# Side-chain replacements in a minibinder for an antibiotic biosynthesis monooxygenase

A protein surface that mixes oily and polar side chains poses an awkward chemical problem. A binder has to cover the nonpolar groups closely enough to exclude water, while leaving nearby charges and hydrogen-bonding groups either solvated or paired. The site considered here, on an antibiotic biosynthesis monooxygenase from Actinomycetota, was such a surface: largely helical, with leucine, methionine and alanine set among glutamate, threonine, histidine and arginine.

The target sequence: MFVNLVRFPALVEGREAAFVEWFERSNKVYRDFPGFVLRRLLRSADGSYAAVVEHASELTFMAMHTSPERQQMWDEVEPLLQGRPEPAFFEVVDEVLPESCSLEDRS

The starting design, a 92-residue minibinder: MGKLEKLFKKFEKMTPKEREKFIKKVKEEVKKGVSKEDFMNLLKKYPKNIDALIFIINVLEAINELAEAGSEEAKSILKDAFKYMRKEFGHG

Co-folded model of the target and the binder:
Amino acid sequence: MFVNLVRFPALVEGREAAFVEWFERSNKVYRDFPGFVLRRLLRSADGSYAAVVEHASELTFMAMHTSPERQQMWDEVEPLLQGRPEPAFFEVVDEVLPESCSLEDRS
Amino acid sequence: MGKLEKLFKKFEKMTPKEREKFIKKVKEEVKKGVSKEDFMNLLKKYPKNIDALIFIINVLEAINELAEAGSEEAKSILKDAFKYMRKEFGHG
């Protein structure tokens, strides 16, 4: 399992609703890629945004991240941001899930 | 021009249907042997070219199969490729 923790830069003033709506739309695009596990949008107490992206492997992540579909989604969000997102990359070495949460929900 | 770049230049000129058949041939050739220098040179040459990235990912899939089969050279190629790709494509 491969994880990208992304910190978004400050948003262009007044564009928070557009950014959140973009993230929702982008999830519908990214969920169809082989190896997709999950994607979450996070907001900190100071109002900044981050995302968690998990894939089956670094290869499947890079296949998504270099795709034309991802490029199009990036072109849509870039005008909403005042800079570049900051990625950080991790391998999952341990995890635990509730018994009510099946591995099928992470497909 | 290396072998992989020559194959990419053919791929770039093809229709999507021709690409599907051609990429299968490319993957078979990669599994017979691949030069790290040849691959890394191609990866670095066209970082913003969508067709090059599509081609590169398919080549990486074949290299990954070699690595899973135990090739230490293929494992080394994957390690270097992903290190470069994290830097080049990680910012957005």

All structures and binding effects described here were predicted by computation, and none is an experimental finding.

In the starting complex, the binder's helix 4 ran along the target, placing I50 against target P68, L53 against target T66, I57 against target M62 and A63, and both L60 and N64 against target L59. From helix 5, F82 covered target E58, L59 and M62, and M85 also met target M62. Binder R86 formed a salt bridge with target E58 and touched target F89. The binder's own F89 lay against target T66 and made a backbone hydrogen bond to target H65, while H91, in the C-terminal loop, rested on target R84.

Each variant was made from the working design, meaning the best design up to that point, and was compared with it.

## I50Q

Replacing I50 with glutamine was predicted to be beneficial. This helix 4 position lay against target P68 both before and after, so the contacts alone did not explain the gain. One possibility is that the spot was partly exposed, so that glutamine could touch the proline ring with its methylene groups while offering its amide to water. I50Q became part of the working design.

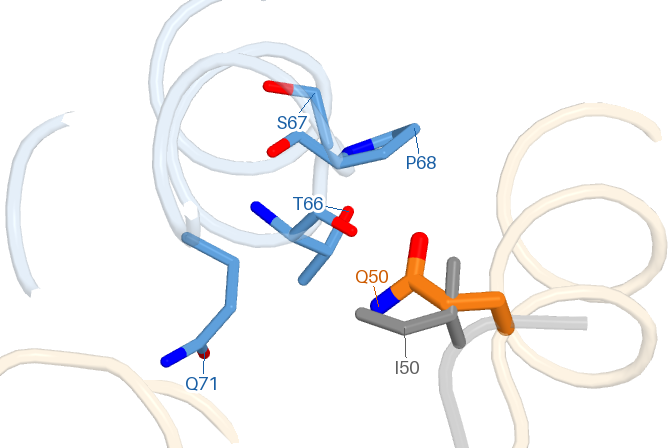
The I50Q replacement, with the old side chain in gray, the new one in orange, and target residues T66, S67, P68 and Q71 in blue. Each close-up shows one of several predicted models, with close polar atoms joined by dashes; the text follows the consensus of the predictions, so the two can differ.

## H91Y

The H91Y variant was predicted to bind more weakly. In the working design, this loop histidine made a backbone hydrogen bond to target R70 and touched target P87. Tyrosine gave up both and settled against target F61, M62, H65 and F89, while binder R86 lost its contact with target M62. The new aromatic packing apparently did not repay what it displaced, a reminder that touching more residues need not improve an interface. Histidine was kept.

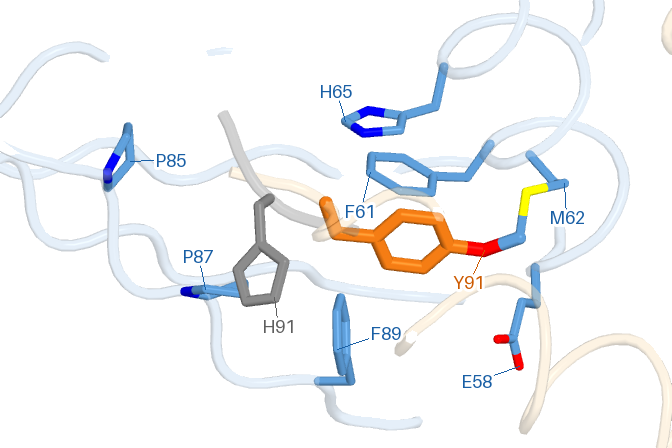
H91Y shown with target residues including F61, M62, H65, P87 and F89.

## R86V

R86V, in helix 5, was predicted to destabilize the complex severely. Arginine had paired its positive charge with target E58 and lain against target M62 and F89. With valine, the binder could not be placed on the target with confidence. A short, uncharged side chain can supply neither the salt bridge nor the reach, and valine is also less favorable in a helix, so several losses may have combined. The working design retained arginine.

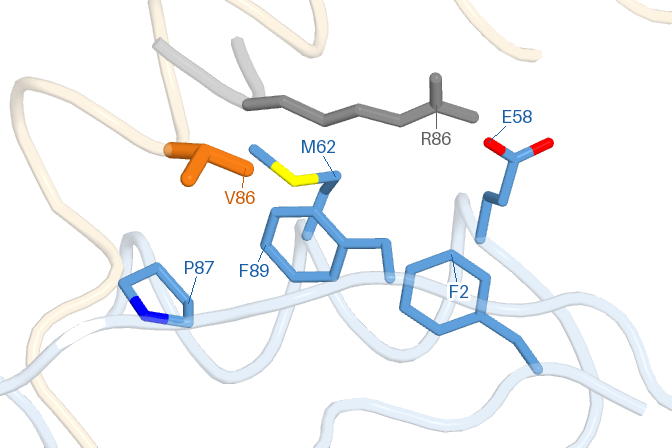
R86V shown with target residues including E58, M62, P87 and F89.

## I57L

Exchanging I57 for its isomer leucine was expected to reduce affinity. From helix 4, isoleucine had touched both M62 and A63 on the target, whereas leucine touched only A63. Because the two side chains are equal in size and similarly oily, shape was the likely cause: moving the branch one carbon outward seemed to spoil the fit against the methionine. The replacement was not kept.

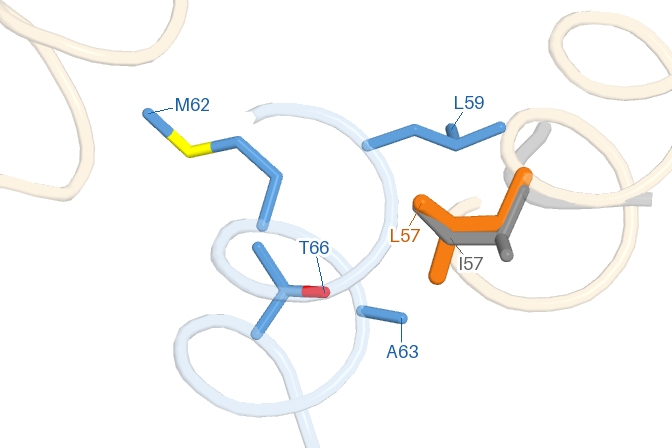
I57L beside target L59, M62, A63 and T66.

## Q50F

Phenylalanine in place of Q50 was predicted to be strongly deleterious. Glutamine had rested on target P68, but the variant yielded no reliable bound arrangement, leaving no new contacts to inspect. Since glutamine had also outperformed isoleucine, the position appeared to prefer a flexible, polar side chain to a bulky hydrophobic one. Q50 stayed.

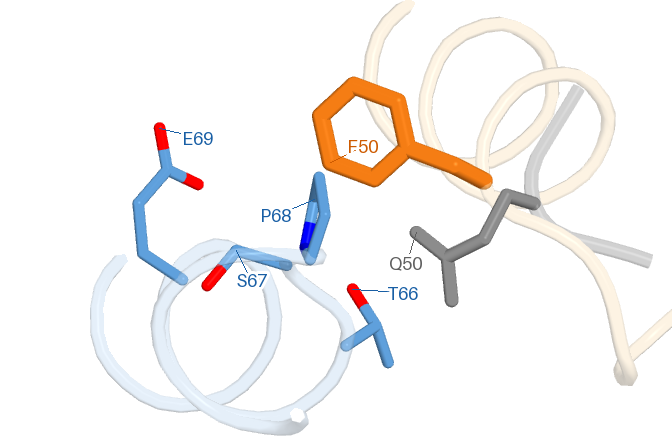
Q50F laid onto the earlier design's pose, near target T66, S67, P68 and E69.

## M85D

The M85D replacement was expected to reduce affinity sharply. This helix 5 methionine had lain against target M62, a pairing of two pliable, nonpolar side chains. With aspartate, the binder's position on the target became uncertain. A short carboxylate is costly to strip of water and would gain little beside a methionine, which plausibly accounted for the result. Methionine was retained.

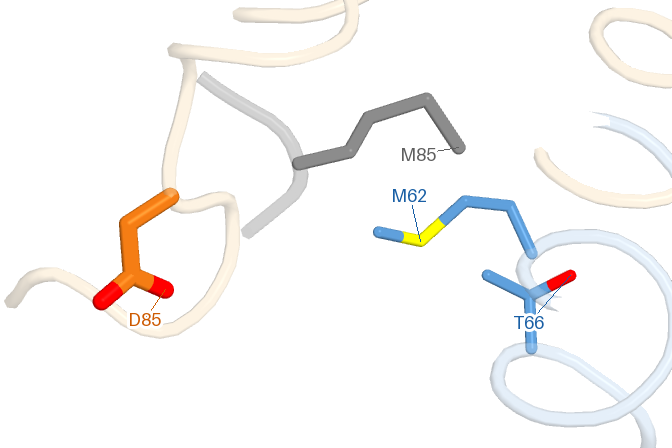
M85D superimposed on the earlier design's pose, with target M62 and T66.

## F82V

With valine replacing F82, the binder was predicted to bind far more weakly. The phenylalanine ring had extended from helix 5 across target E58, L59 and M62, and no trustworthy complex emerged without it. Valine is hydrophobic too, but it was probably much too small to cover the same surface. The variant was set aside.

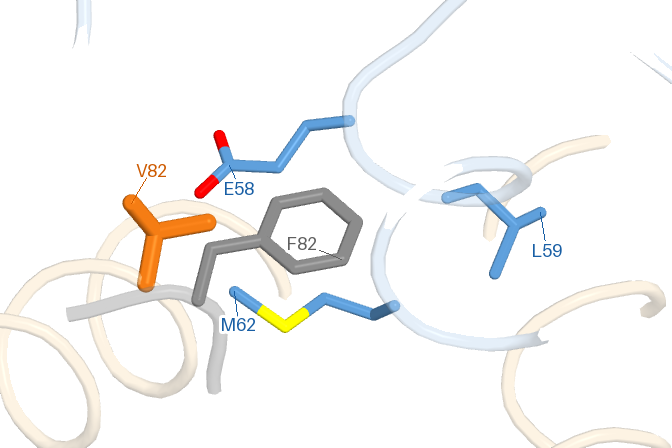
F82V laid onto the earlier design's pose, facing target E58, L59 and M62.

## M85Q

M85Q was predicted to be deleterious. Glutamine, close to methionine in length, preserved the contact with target M62. The packing around that target residue shifted, however, as binder L60 gained a contact with it and binder R86 lost one. The penalty was milder than with aspartate, suggesting that a long, neutral side chain did part of the job and a nonpolar one did it better. M85 remained in place.

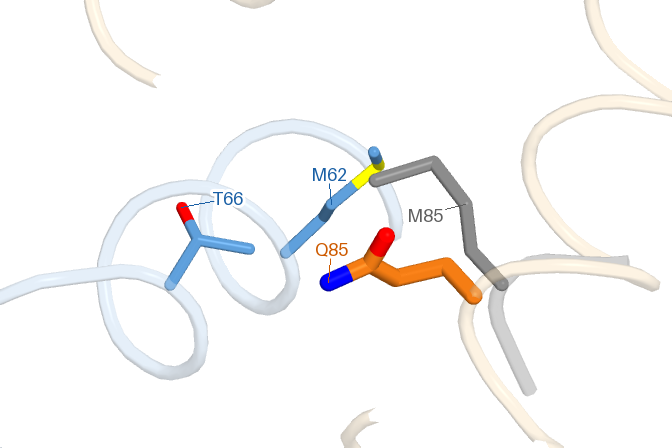
M85Q alongside target M62 and T66.

## L53M

Changing L53 to methionine was predicted to destabilize the complex. Both side chains reached from helix 4 to target T66, so the contacts offered no clear explanation. Methionine has more rotatable bonds and may have paid a larger price to hold still against the same partner. Leucine was kept.

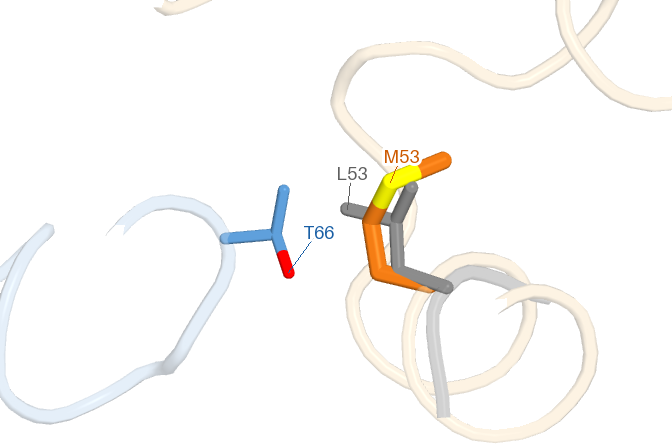
L53M next to target T66.

## I57V

The I57V variant was predicted to bind much more weakly. Isoleucine had bridged target M62 and A63, and with valine there was no dependable placement of the binder. The two differ by only one carbon, so the replacement looks conservative on paper. Together with the leucine result, it suggested that this position needed both the length and the branching pattern of isoleucine, which stayed in the working design.

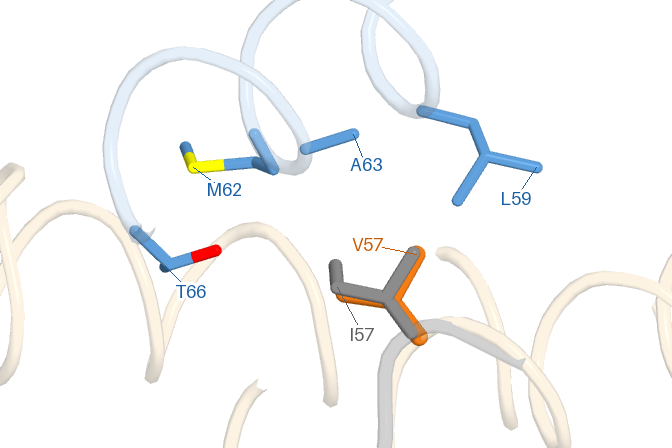
I57V superimposed on the earlier design's pose, with target L59, M62, A63 and T66.

## L60F

L60F was expected to reduce affinity greatly. Leucine on helix 4 had sat against target L59, while the phenylalanine variant could not be confidently positioned at all. A larger, rigid ring may have crowded the space between the proteins or disturbed the binder's own helix packing, though neither could be confirmed. L60 was left as it was.

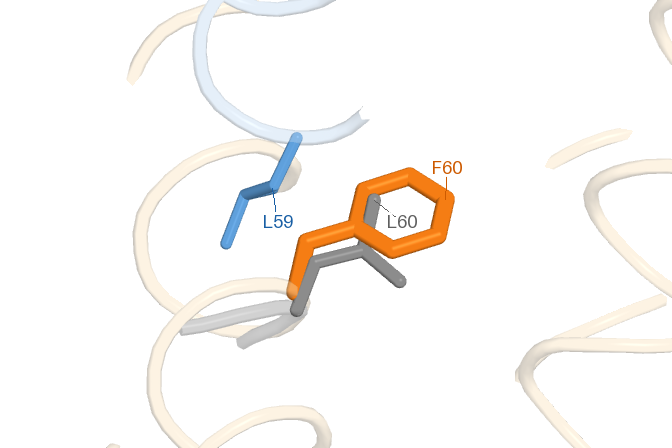
L60F laid onto the earlier design's pose, beside target L59.

## F82L

Leucine in place of F82 was predicted to be highly deleterious. It still touched target E58 and L59 but no longer reached target M62, and binder R86 lost its contact with M62 as well. As with valine, hydrophobic character alone seemed insufficient, and the breadth of the ring was probably needed to cover the methionine. Phenylalanine was retained.

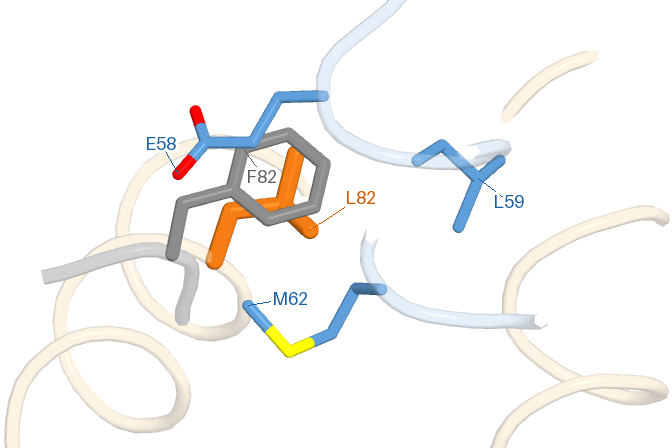
F82L shown with target E58, L59 and M62.

## G92M

Replacing the C-terminal G92 with methionine was expected to enhance affinity substantially. Glycine had made a backbone hydrogen bond to target R70 but had no side chain to contribute. Methionine preserved that bond and added packing against target W74. Its flexible, sulfur-containing chain suits the broad ring system of tryptophan, so the gain probably came from covering new nonpolar surface while keeping the existing hydrogen bond. G92M joined I50Q in the working design.

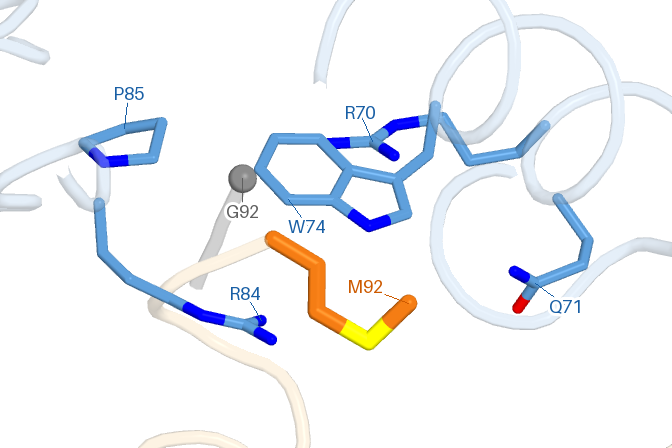
G92M among target R70, Q71, W74, R84 and P85.

## F82K

F82K was predicted to destabilize the complex greatly. Once the ring spanning target E58, L59 and M62 was gone, no convincing bound structure was obtained. Lysine could in principle pair with the glutamate, but its slender, charged side chain is a poor cover for leucine and methionine. Like the valine and leucine variants, this one pointed to a need for a broad nonpolar face, and it was discarded.

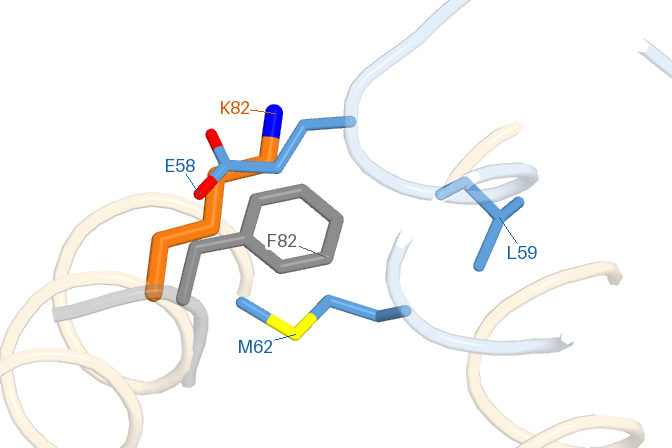
F82K superimposed on the earlier design's pose, with target E58, L59 and M62.

## I57T

With threonine replacing I57, the design was predicted to bind far more weakly. The contact with target A63 survived, but the one with target M62 disappeared, and binder H91 also parted from target P87. Threonine branches at the same carbon as isoleucine but is shorter and carries a hydroxyl. Lost reach was a likely cause, as with valine, and the added polarity may have contributed. Isoleucine stayed.

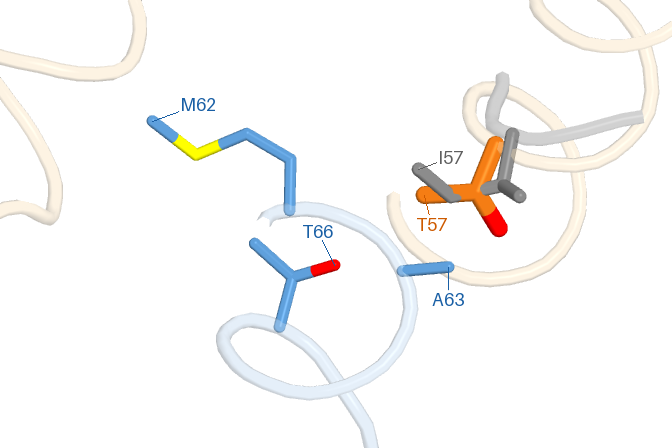
I57T near target M62, A63 and T66.

## N64V

The N64V replacement was predicted to be deleterious. Asparagine on helix 4 had rested against target L59, which valine only grazed. An oilier side chain might seem a natural partner for leucine, but valine apparently lacked the reach or shape to take advantage of it. Asparagine was kept.

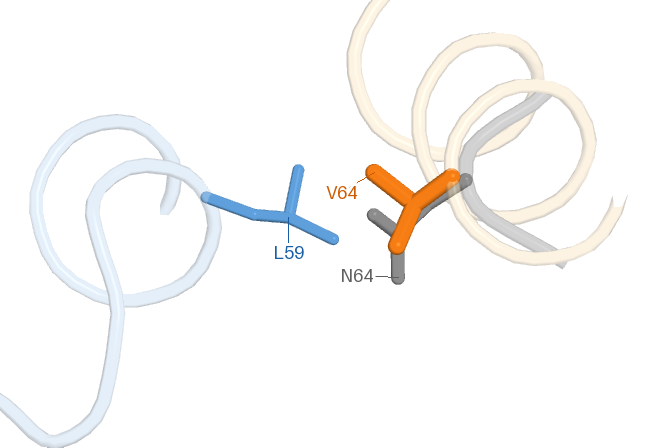
N64V beside target L59.

## The final design

The best design overall was I50Q+G92M. It was predicted to bind far more tightly than the starting design, and its interface was modelled with confidence.

The final sequence: MGKLEKLFKKFEKMTPKEREKFIKKVKEEVKKGVSKEDFMNLLKKYPKNQDALIFIINVLEAINELAEAGSEEAKSILKDAFKYMRKEFGHM

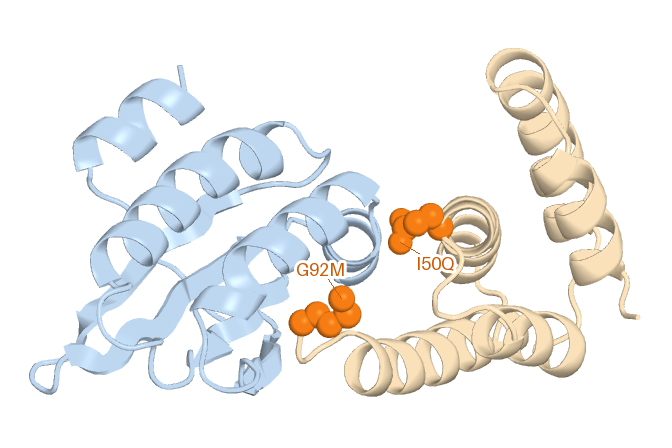
The whole final complex, with the target in pale blue, the binder in pale orange, and the side chains changed by I50Q+G92M as orange spheres.

## What this target wanted from a binder

The predictions favored a closely fitted nonpolar core over target L59, M62 and A63. On the binder, that meant a broad aromatic ring at position 82, isoleucine at 57, leucine at 60 and a long, nonpolar methionine at 85. Arginine was favored at 86, where it combined packing with a salt bridge to target E58. Target M62 appeared central, since every variant seen to lose a contact with it was predicted to bind more weakly.

Around that core, the predictions favored glutamine at binder position 50, leucine at 53, asparagine at 64 and histidine at 91. The large predicted gain came from methionine at 92, which reached target W74 while keeping the backbone hydrogen bond to target R70. Binder F89 also sat in the interface, but it was never varied, so its preferences remained unknown.

The changes to avoid, according to these predictions, were shortening or reshaping the side chains at 57, 82 and 86, bringing charge or polarity into the nonpolar core, and placing larger aromatic rings at 50, 60 or 91. They favored leaving the core intact, with a flexible polar side chain beside target P68 and a nonpolar one extending to target W74.